User: The target is an HxlR family transcriptional regulator from Methanobacteriaceae: MKKIKDYDDNCPIDDTLKLISKKWVIFIIRDIFLGKKQFSEFLEEKTLSNRVLTDTLKFMEDNDLITKQVFENDIKTEYSLTQKGFNLNKILYNMLEYGINEVNSGNLSEKQKEELLNEYETLFKIND
The starting binder is a nanobody: QVQLVESGGGLVQPGGSLRLSCAASGFTFRVYGMNWVRQPPGKGLEWVSGISVLGDRKVYADSVEGRFTIIRDNDKKMVYLQMTSLKTEDTAVYYCAKDKLIGYLGGGKNLDHEGQGTQVTVSS

Predicted starting complex, target first:
Amino acid sequence: MKKIKDYDDNCPIDDTLKLISKKWVIFIIRDIFLGKKQFSEFLEEKTLSNRVLTDTLKFMEDNDLITKQVFENDIKTEYSLTQKGFNLNKILYNMLEYGINEVNSGNLSEKQKEELLNEYETLFKIND
Amino acid sequence: QVQLVESGGGLVQPGGSLRLSCAASGFTFRVYGMNWVRQPPGKGLEWVSGISVLGDRKVYADSVEGRFTIIRDNDKKMVYLQMTSLKTEDTAVYYCAKDKLIGYLGGGKNLDHEGQGTQVTVSS
């Protein structure tokens, strides 16, 4: 008797969660869209250690979300998004929209929310 | 460390104009929204204006809208406040402030500012 494969174990949402459920992954993606490129810049306004950031960047590289370029003359490493990493932009935007509209709704007027979300549509390249 | 240095204040008559400057260093300036706040004599801080990361969204307190313009220059790491049609109630120490997180413009609490400010005095 052939066993019917249970596709619930193969849920694409779970595949996505395995990438972005690491706490800092989605925040580093955000930071790169905003224009941060270097290790020290990613540490700004975060309570993570250098070791945790190192491990997170390694995880993101290993999963093809980011790539790094080493500039030998300047002892400088810059990170940028791969296409796979870039394609998290809509998820990032929708998390922001939910946070603004459903979690922080008392802090901003409806006009302020609309203006803020329009800015982040541009920054996250949603309508490119 | 974050450093914000304000300048350009002075004594001006009502109806006059001033341009305030803020030089920023010690952080990745171009990725944060920036704000002006002010402290009138004997009063607490009040938010004046904010500008988005890209510089294309500008917001103003009702009391200054139409008279003040906020500007940023990401290459020079500068923020400006062009003030026109000044009134005596605009008298205050003016500070620039860096936004936290993703730029909740419009007077978010816990704005990062630590400059000395620049005094603006509007009087006859």
Where do they meet?

Advisor: At two main patches, with residues numbered sequentially along each chain. Binder T28, Y32 and K98 make polar contacts with target loop residues K36, E44 and E45. Binder S52, L54, R57 and Y104 meet the target helix carrying E115, L116, E119 and L123. All structures and effects on binding here are computed, not measured.

User: Does the D99R mutation make the binder weaker?

Advisor: No, it is predicted to be about equivalent. Binder D99 has no stable contact, whereas arginine forms a salt bridge with target E119, and binder L101 gains a backbone hydrogen bond to target Y120. These bring no clear benefit, so D99 stays.

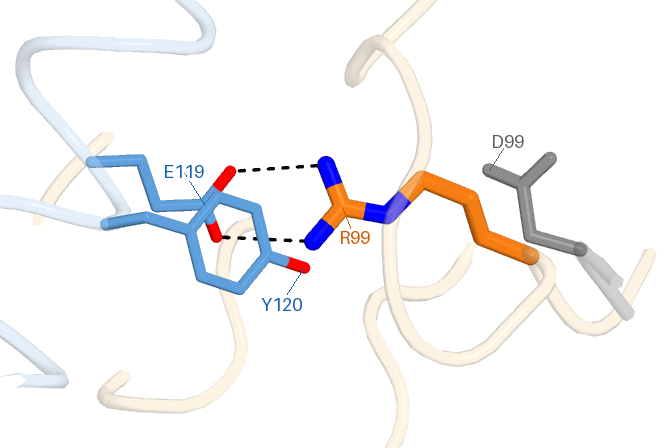
D99R beside target E119 and Y120, with the old side chain gray, the new one orange and target residues blue. The close-ups each come from a single predicted structure, whose polar contacts are dashed; the text counts only contacts that most of the models share.

User: Do Y32S and R57K together improve binding?

Advisor: No, predicted binding worsens. Binder Y32 hydrogen-bonds to target K36 and E44, and binder R57 rests against target E115. The variant cannot be placed reliably. Serine may be too short to replace tyrosine, but either mutation could be responsible.

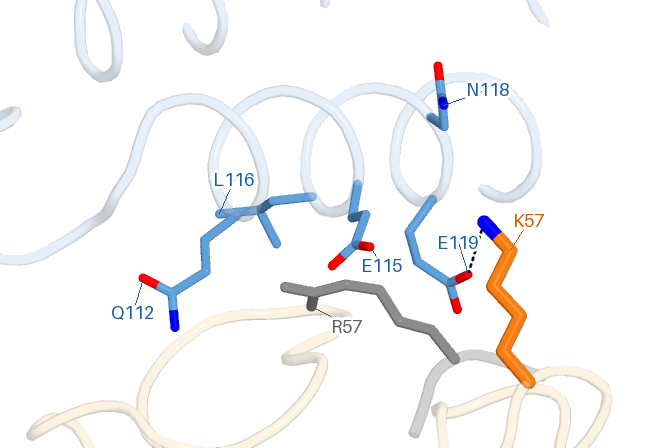
R57K near target E115, L116 and E119.

User: Is L105A better or worse than the best design so far?

Advisor: Better; modelled binding improves, and L105A is carried forward. The leucine only grazes target L108, and alanine makes no lasting contact. An unfavorable approach between binder D112 and target E45 disappears, but the local contacts don't explain the gain.

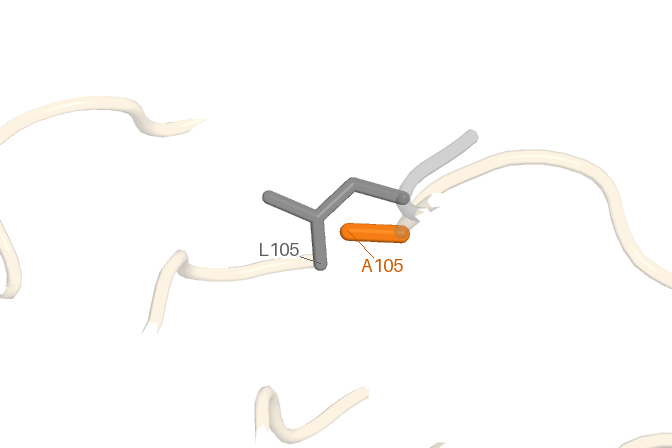
L105A, with no target residue close enough to draw.

User: What happens with R30I and G103D?

Advisor: Predicted binding deteriorates sharply, with no dependable pose. Binder R30 hydrogen-bonds to the backbone of target G35, which an isoleucine side chain cannot do. Binder G103 skims target L116, where a charge may be unwelcome. Their effects can't be separated.

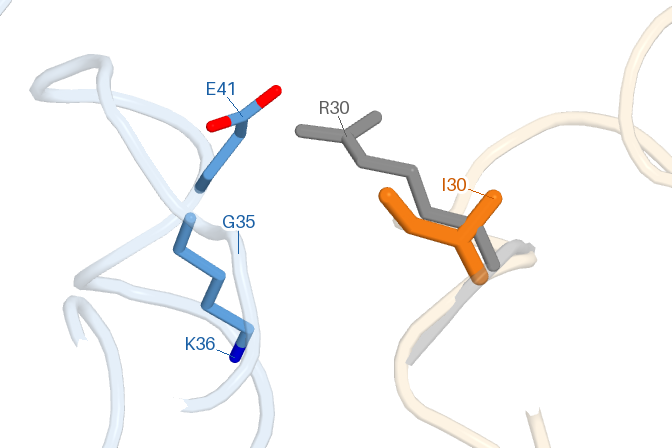
R30I laid onto the earlier pose, near target G35, K36 and E41.

User: Does R57H help, hurt or make no difference?

Advisor: It hurts predicted binding. In the best design so far, binder R57 lies against target E115 and forms a salt bridge with E119. Histidine makes only a hydrogen bond to E115, and binder V53 loses contact with target L123. The compact polar ring may fit this helix poorly.

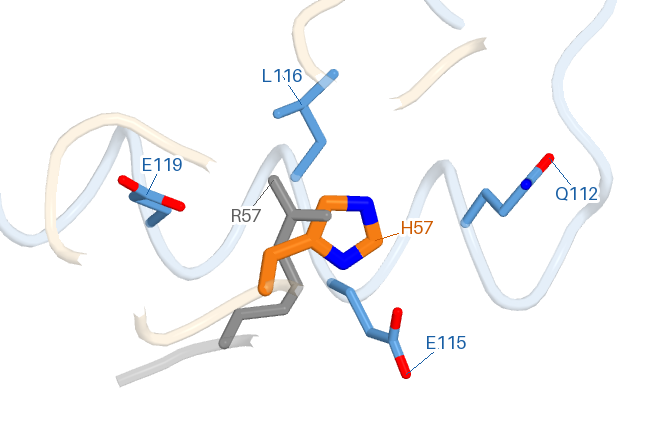
R57H among target Q112, E115, L116 and E119.

User: True or false: R30Q changes binding very little.

Advisor: False; computed binding falls steeply. The binder's arginine donates a hydrogen bond to target G35, while the glutamine variant has no trustworthy pose. That single bond doesn't readily explain so large a drop.

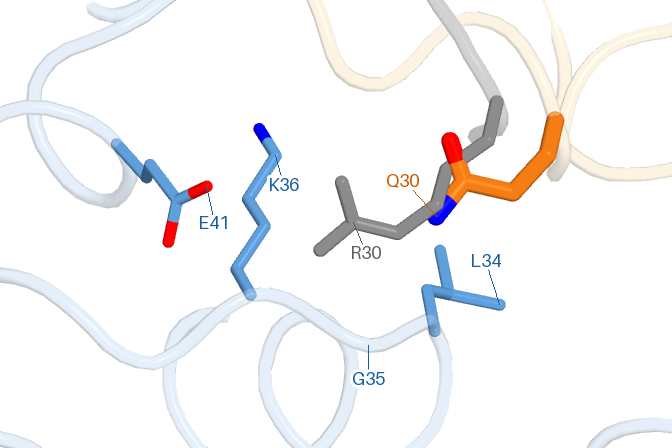
R30Q near target L34, G35, K36 and E41.

User: Would Y104F weaken the binder?

Advisor: Yes, it is predicted to be weaker. Binder Y104 leans on target L108, and the variant's placement is uncertain. Phenylalanine lacks only the hydroxyl, which suggests that this polar tip matters.

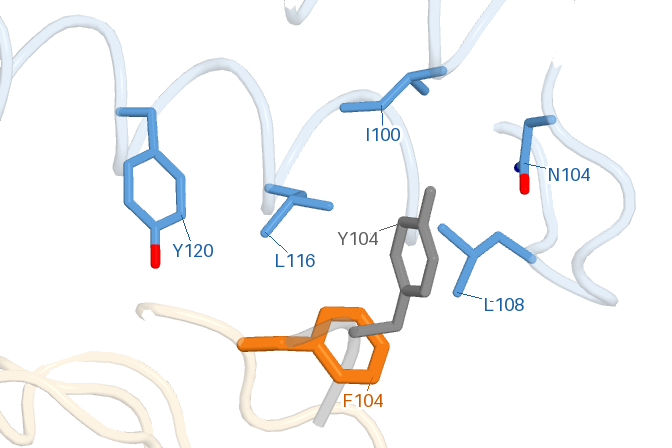
Y104F laid onto the earlier pose, near target N104, L108 and L116.

User: Does pairing V31Y with I102F improve binding?

Advisor: No, modelled binding is far worse. Binder V31 touches target L34, G35 and K36, while binder I102 sits against target R30, L34 and Y120. No convincing pose emerges, perhaps because one or both rings crowd the surface around L34.

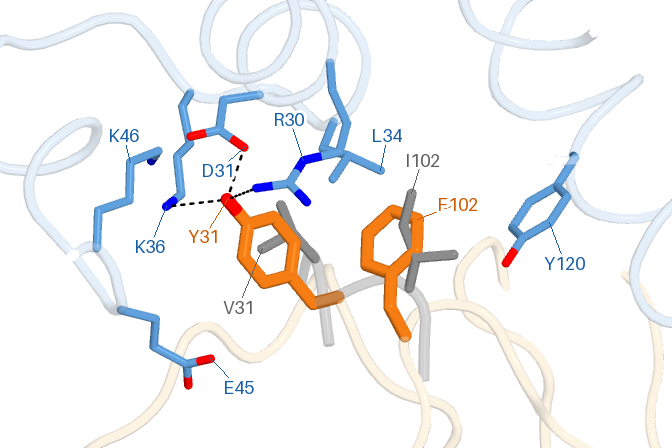
I102F and V31Y near target R30, L34, K36 and Y120.

User: Does the R57L variant bind better or worse?

Advisor: Better; predicted binding improves, and R57L joins L105A. Arginine's contacts with target E115 and E119 give way to packing against L108, Q112 and L116, so leucine seems to suit a hydrophobic patch beside those acids. Binder D56 also gains a backbone hydrogen bond to target E119, though binder L101 loses contact with target R30 and L34.

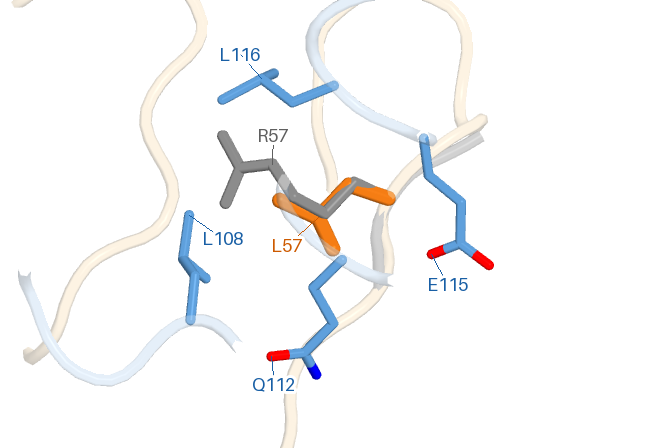
R57L near target L108, Q112 and L116, with the old binder laid onto the new pose.

User: What if the binder carries G55Y and L57E?

Advisor: Binding is expected to deteriorate greatly, and the pose is unresolved. Binder G55 lies just within reach of target E119, where tyrosine may not fit. Glutamate would replace leucine's hydrophobic packing with a negative charge beside an acidic helix. Either could be costly.

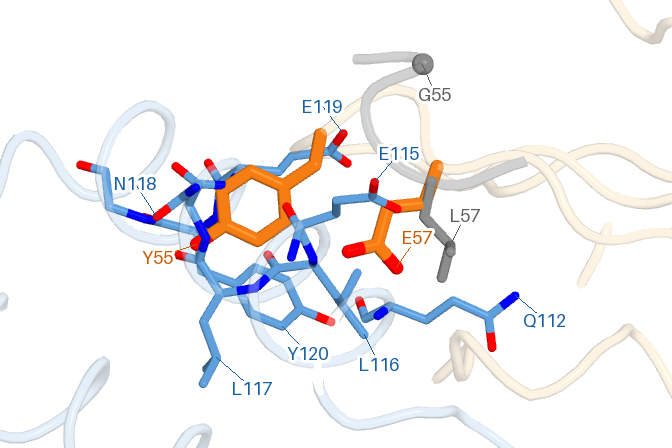
L57E and G55Y laid onto the earlier pose, near target E115, L116 and E119.

User: Rate V53H: helps, hurts or neutral?

Advisor: It hurts badly in the prediction. Binder V53 contacts target L123 and makes a backbone hydrogen bond to E119. Histidine touches target Y120 and L123 but loses that bond, possibly because its bulk displaces the binder's backbone.

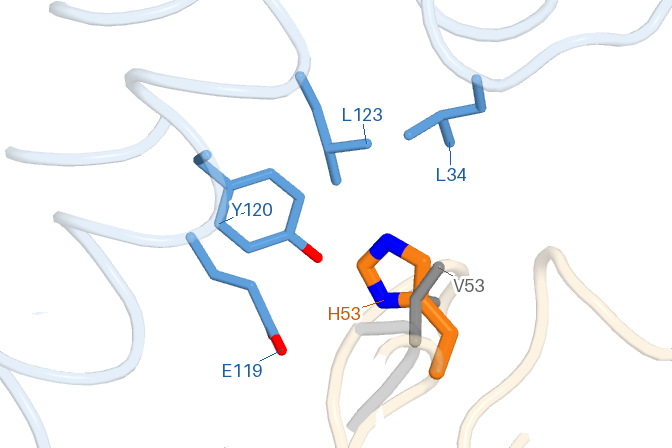
V53H among target L34, E119, Y120 and L123.

User: True or false: F27A makes little difference.

Advisor: True, as modelled. Binder F27 merely brushes target E44, and alanine brushes E41, suggesting the ring adds little to the interface. Binder T28 gains contact with target E41, while backbone hydrogen bonds to target E44 and G35 are lost. F27 stays.

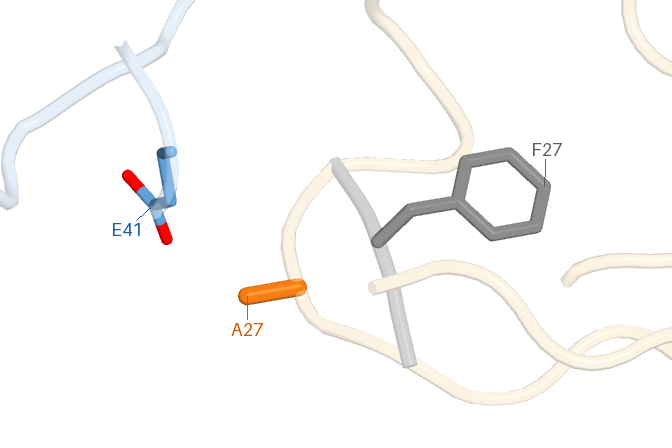
F27A near target E41, with the old binder laid onto the new pose.

User: Do V31L and S52H make a weaker binder?

Advisor: Yes, much weaker by prediction. Binder V31 fits against target L34 and K36, and binder S52 hydrogen-bonds to target E119. Both replacements are larger, so crowding is plausible, but there is no reliable pose to show it.

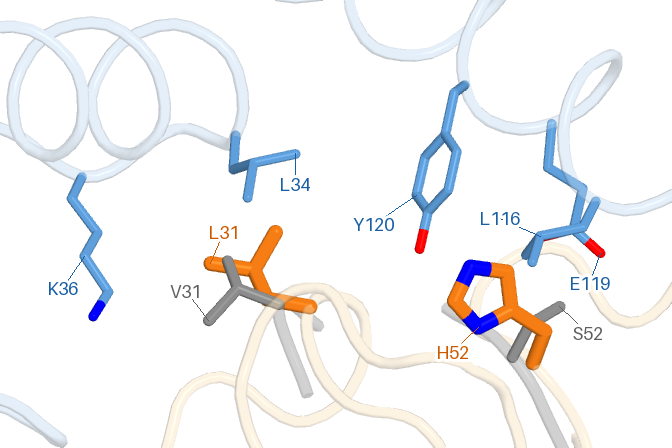
S52H and V31L with target L34, K36 and E119.

User: Does L54F improve binding?

Advisor: No, computed binding worsens. Phenylalanine keeps leucine's backbone hydrogen bond to target E119 and its packing against E119, T122 and L123. Elsewhere, binder V31 loses target K36 and binder Y104 gains target I100. These contacts leave the decline unexplained.

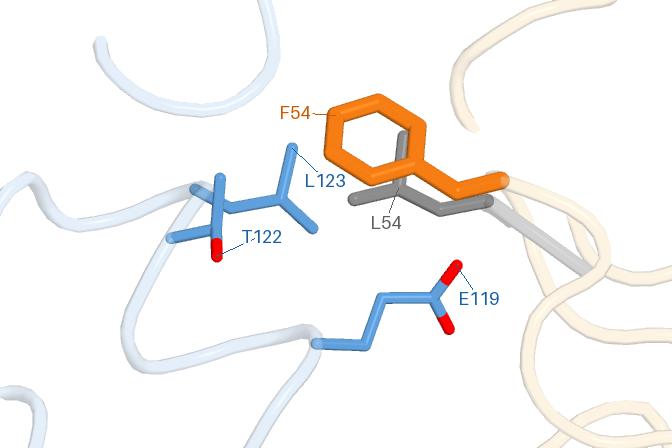
L54F beside target E119, T122 and L123.

User: Is L54Y with L57F better or worse than the best design so far?

Advisor: Far worse; predicted binding drops and no pose is credible. Both binder leucines lie along the target helix, L54 by L123 and L57 by L116. Rigid aromatic rings may fit there less well, though neither mutation is isolated.

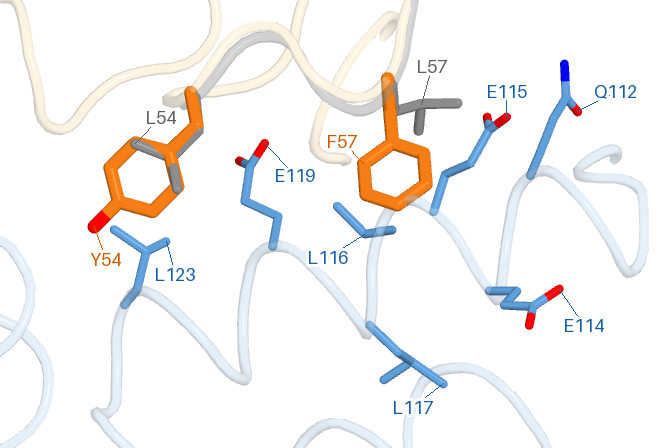
L57F and L54Y laid onto the earlier pose, near target Q112, L116, E119 and L123.

User: What happens with S52N and K58S?

Advisor: Predicted binding deteriorates. Asparagine retains serine's hydrogen bond to target E119, and binder position 58 has no consistent contact either way. However, the pose shifts and binder D56 loses its contacts with E119, perhaps to accommodate the larger asparagine.

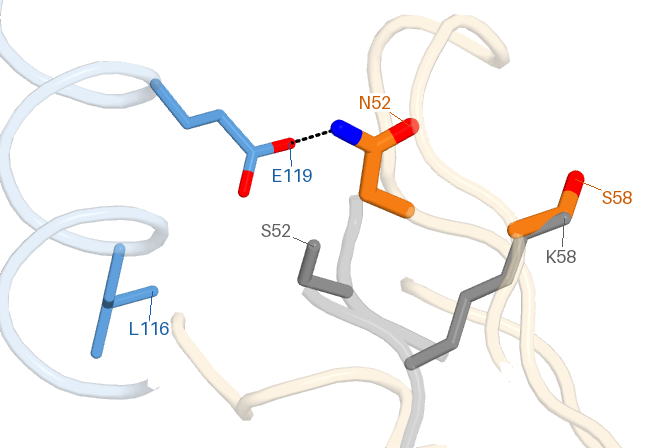
S52N and K58S with target L116 and E119.

User: Do V31A and D56K together help or hurt?

Advisor: They help predicted binding, and both are kept. Binder D56 puts a negative charge beside target E119. Lysine removes that repulsion, keeps the backbone hydrogen bond and adds hydrogen bonds to target N118 and T122. Alanine touches target L34 and K36 more lightly than valine, while binder Y32 gains packing against K36. The charge reversal is a plausible cause, but the credit belongs to the pair.

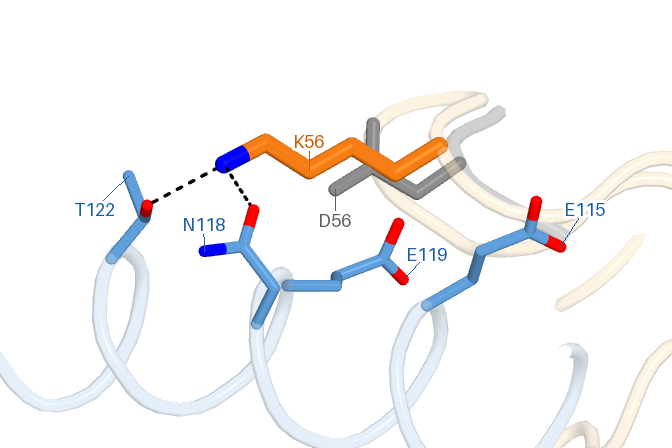
D56K among target E115, N118, E119 and T122.

User: True or false: R30N leaves binding nearly unchanged.

Advisor: True, according to the prediction. In this background, binder R30 only grazes target L34 and G35, and asparagine grazes L34, so there seems little to lose. Arginine stays.

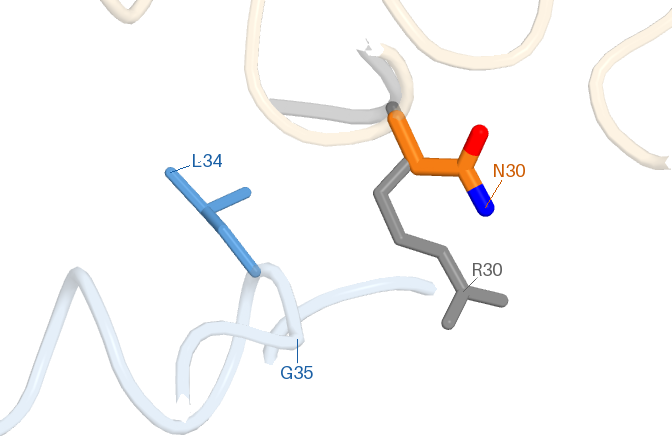
R30N near target L34 and G35.

User: Which design is best overall?

Advisor: The one carrying V31A, D56K, R57L and L105A: QVQLVESGGGLVQPGGSLRLSCAASGFTFRAYGMNWVRQPPGKGLEWVSGISVLGKLKVYADSVEGRFTIIRDNDKKMVYLQMTSLKTEDTAVYYCAKDKLIGYAGGGKNLDHEGQGTQVTVSS
Its predicted binding is far better than the starting binder's, with moderate confidence in the interface.

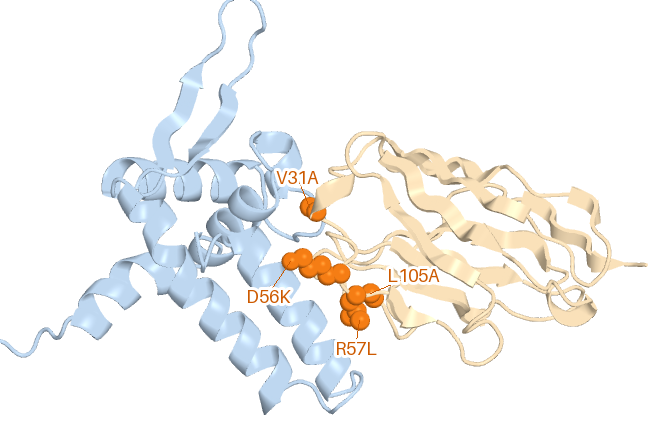
The final complex, with the target pale blue, the binder pale orange and the changed side chains as orange spheres.

User: What does this target want from a binder?

Advisor: The predictions favor a binder loop that surrounds target E119 with hydrogen bonds, from a small S52 and the backbone of residues 53 to 56. They favor aliphatic V53 and L54 against target L123, L57 against target L116, and lysine at binder position 56 paired with alanine at 31.

At the target's loops, they favor keeping binder T28 and Y32 for hydrogen bonds to E44, and a positive K98 opposite E45. Binder I102 and Y104, with its hydroxyl, supply further packing, while alanine suffices at 105.

They disfavor rings at binder positions 53, 54 and 57. Judging from paired mutations only, extra bulk at 31, 52, 55 or 102 and acidic side chains facing the target's acidic helix also look best avoided.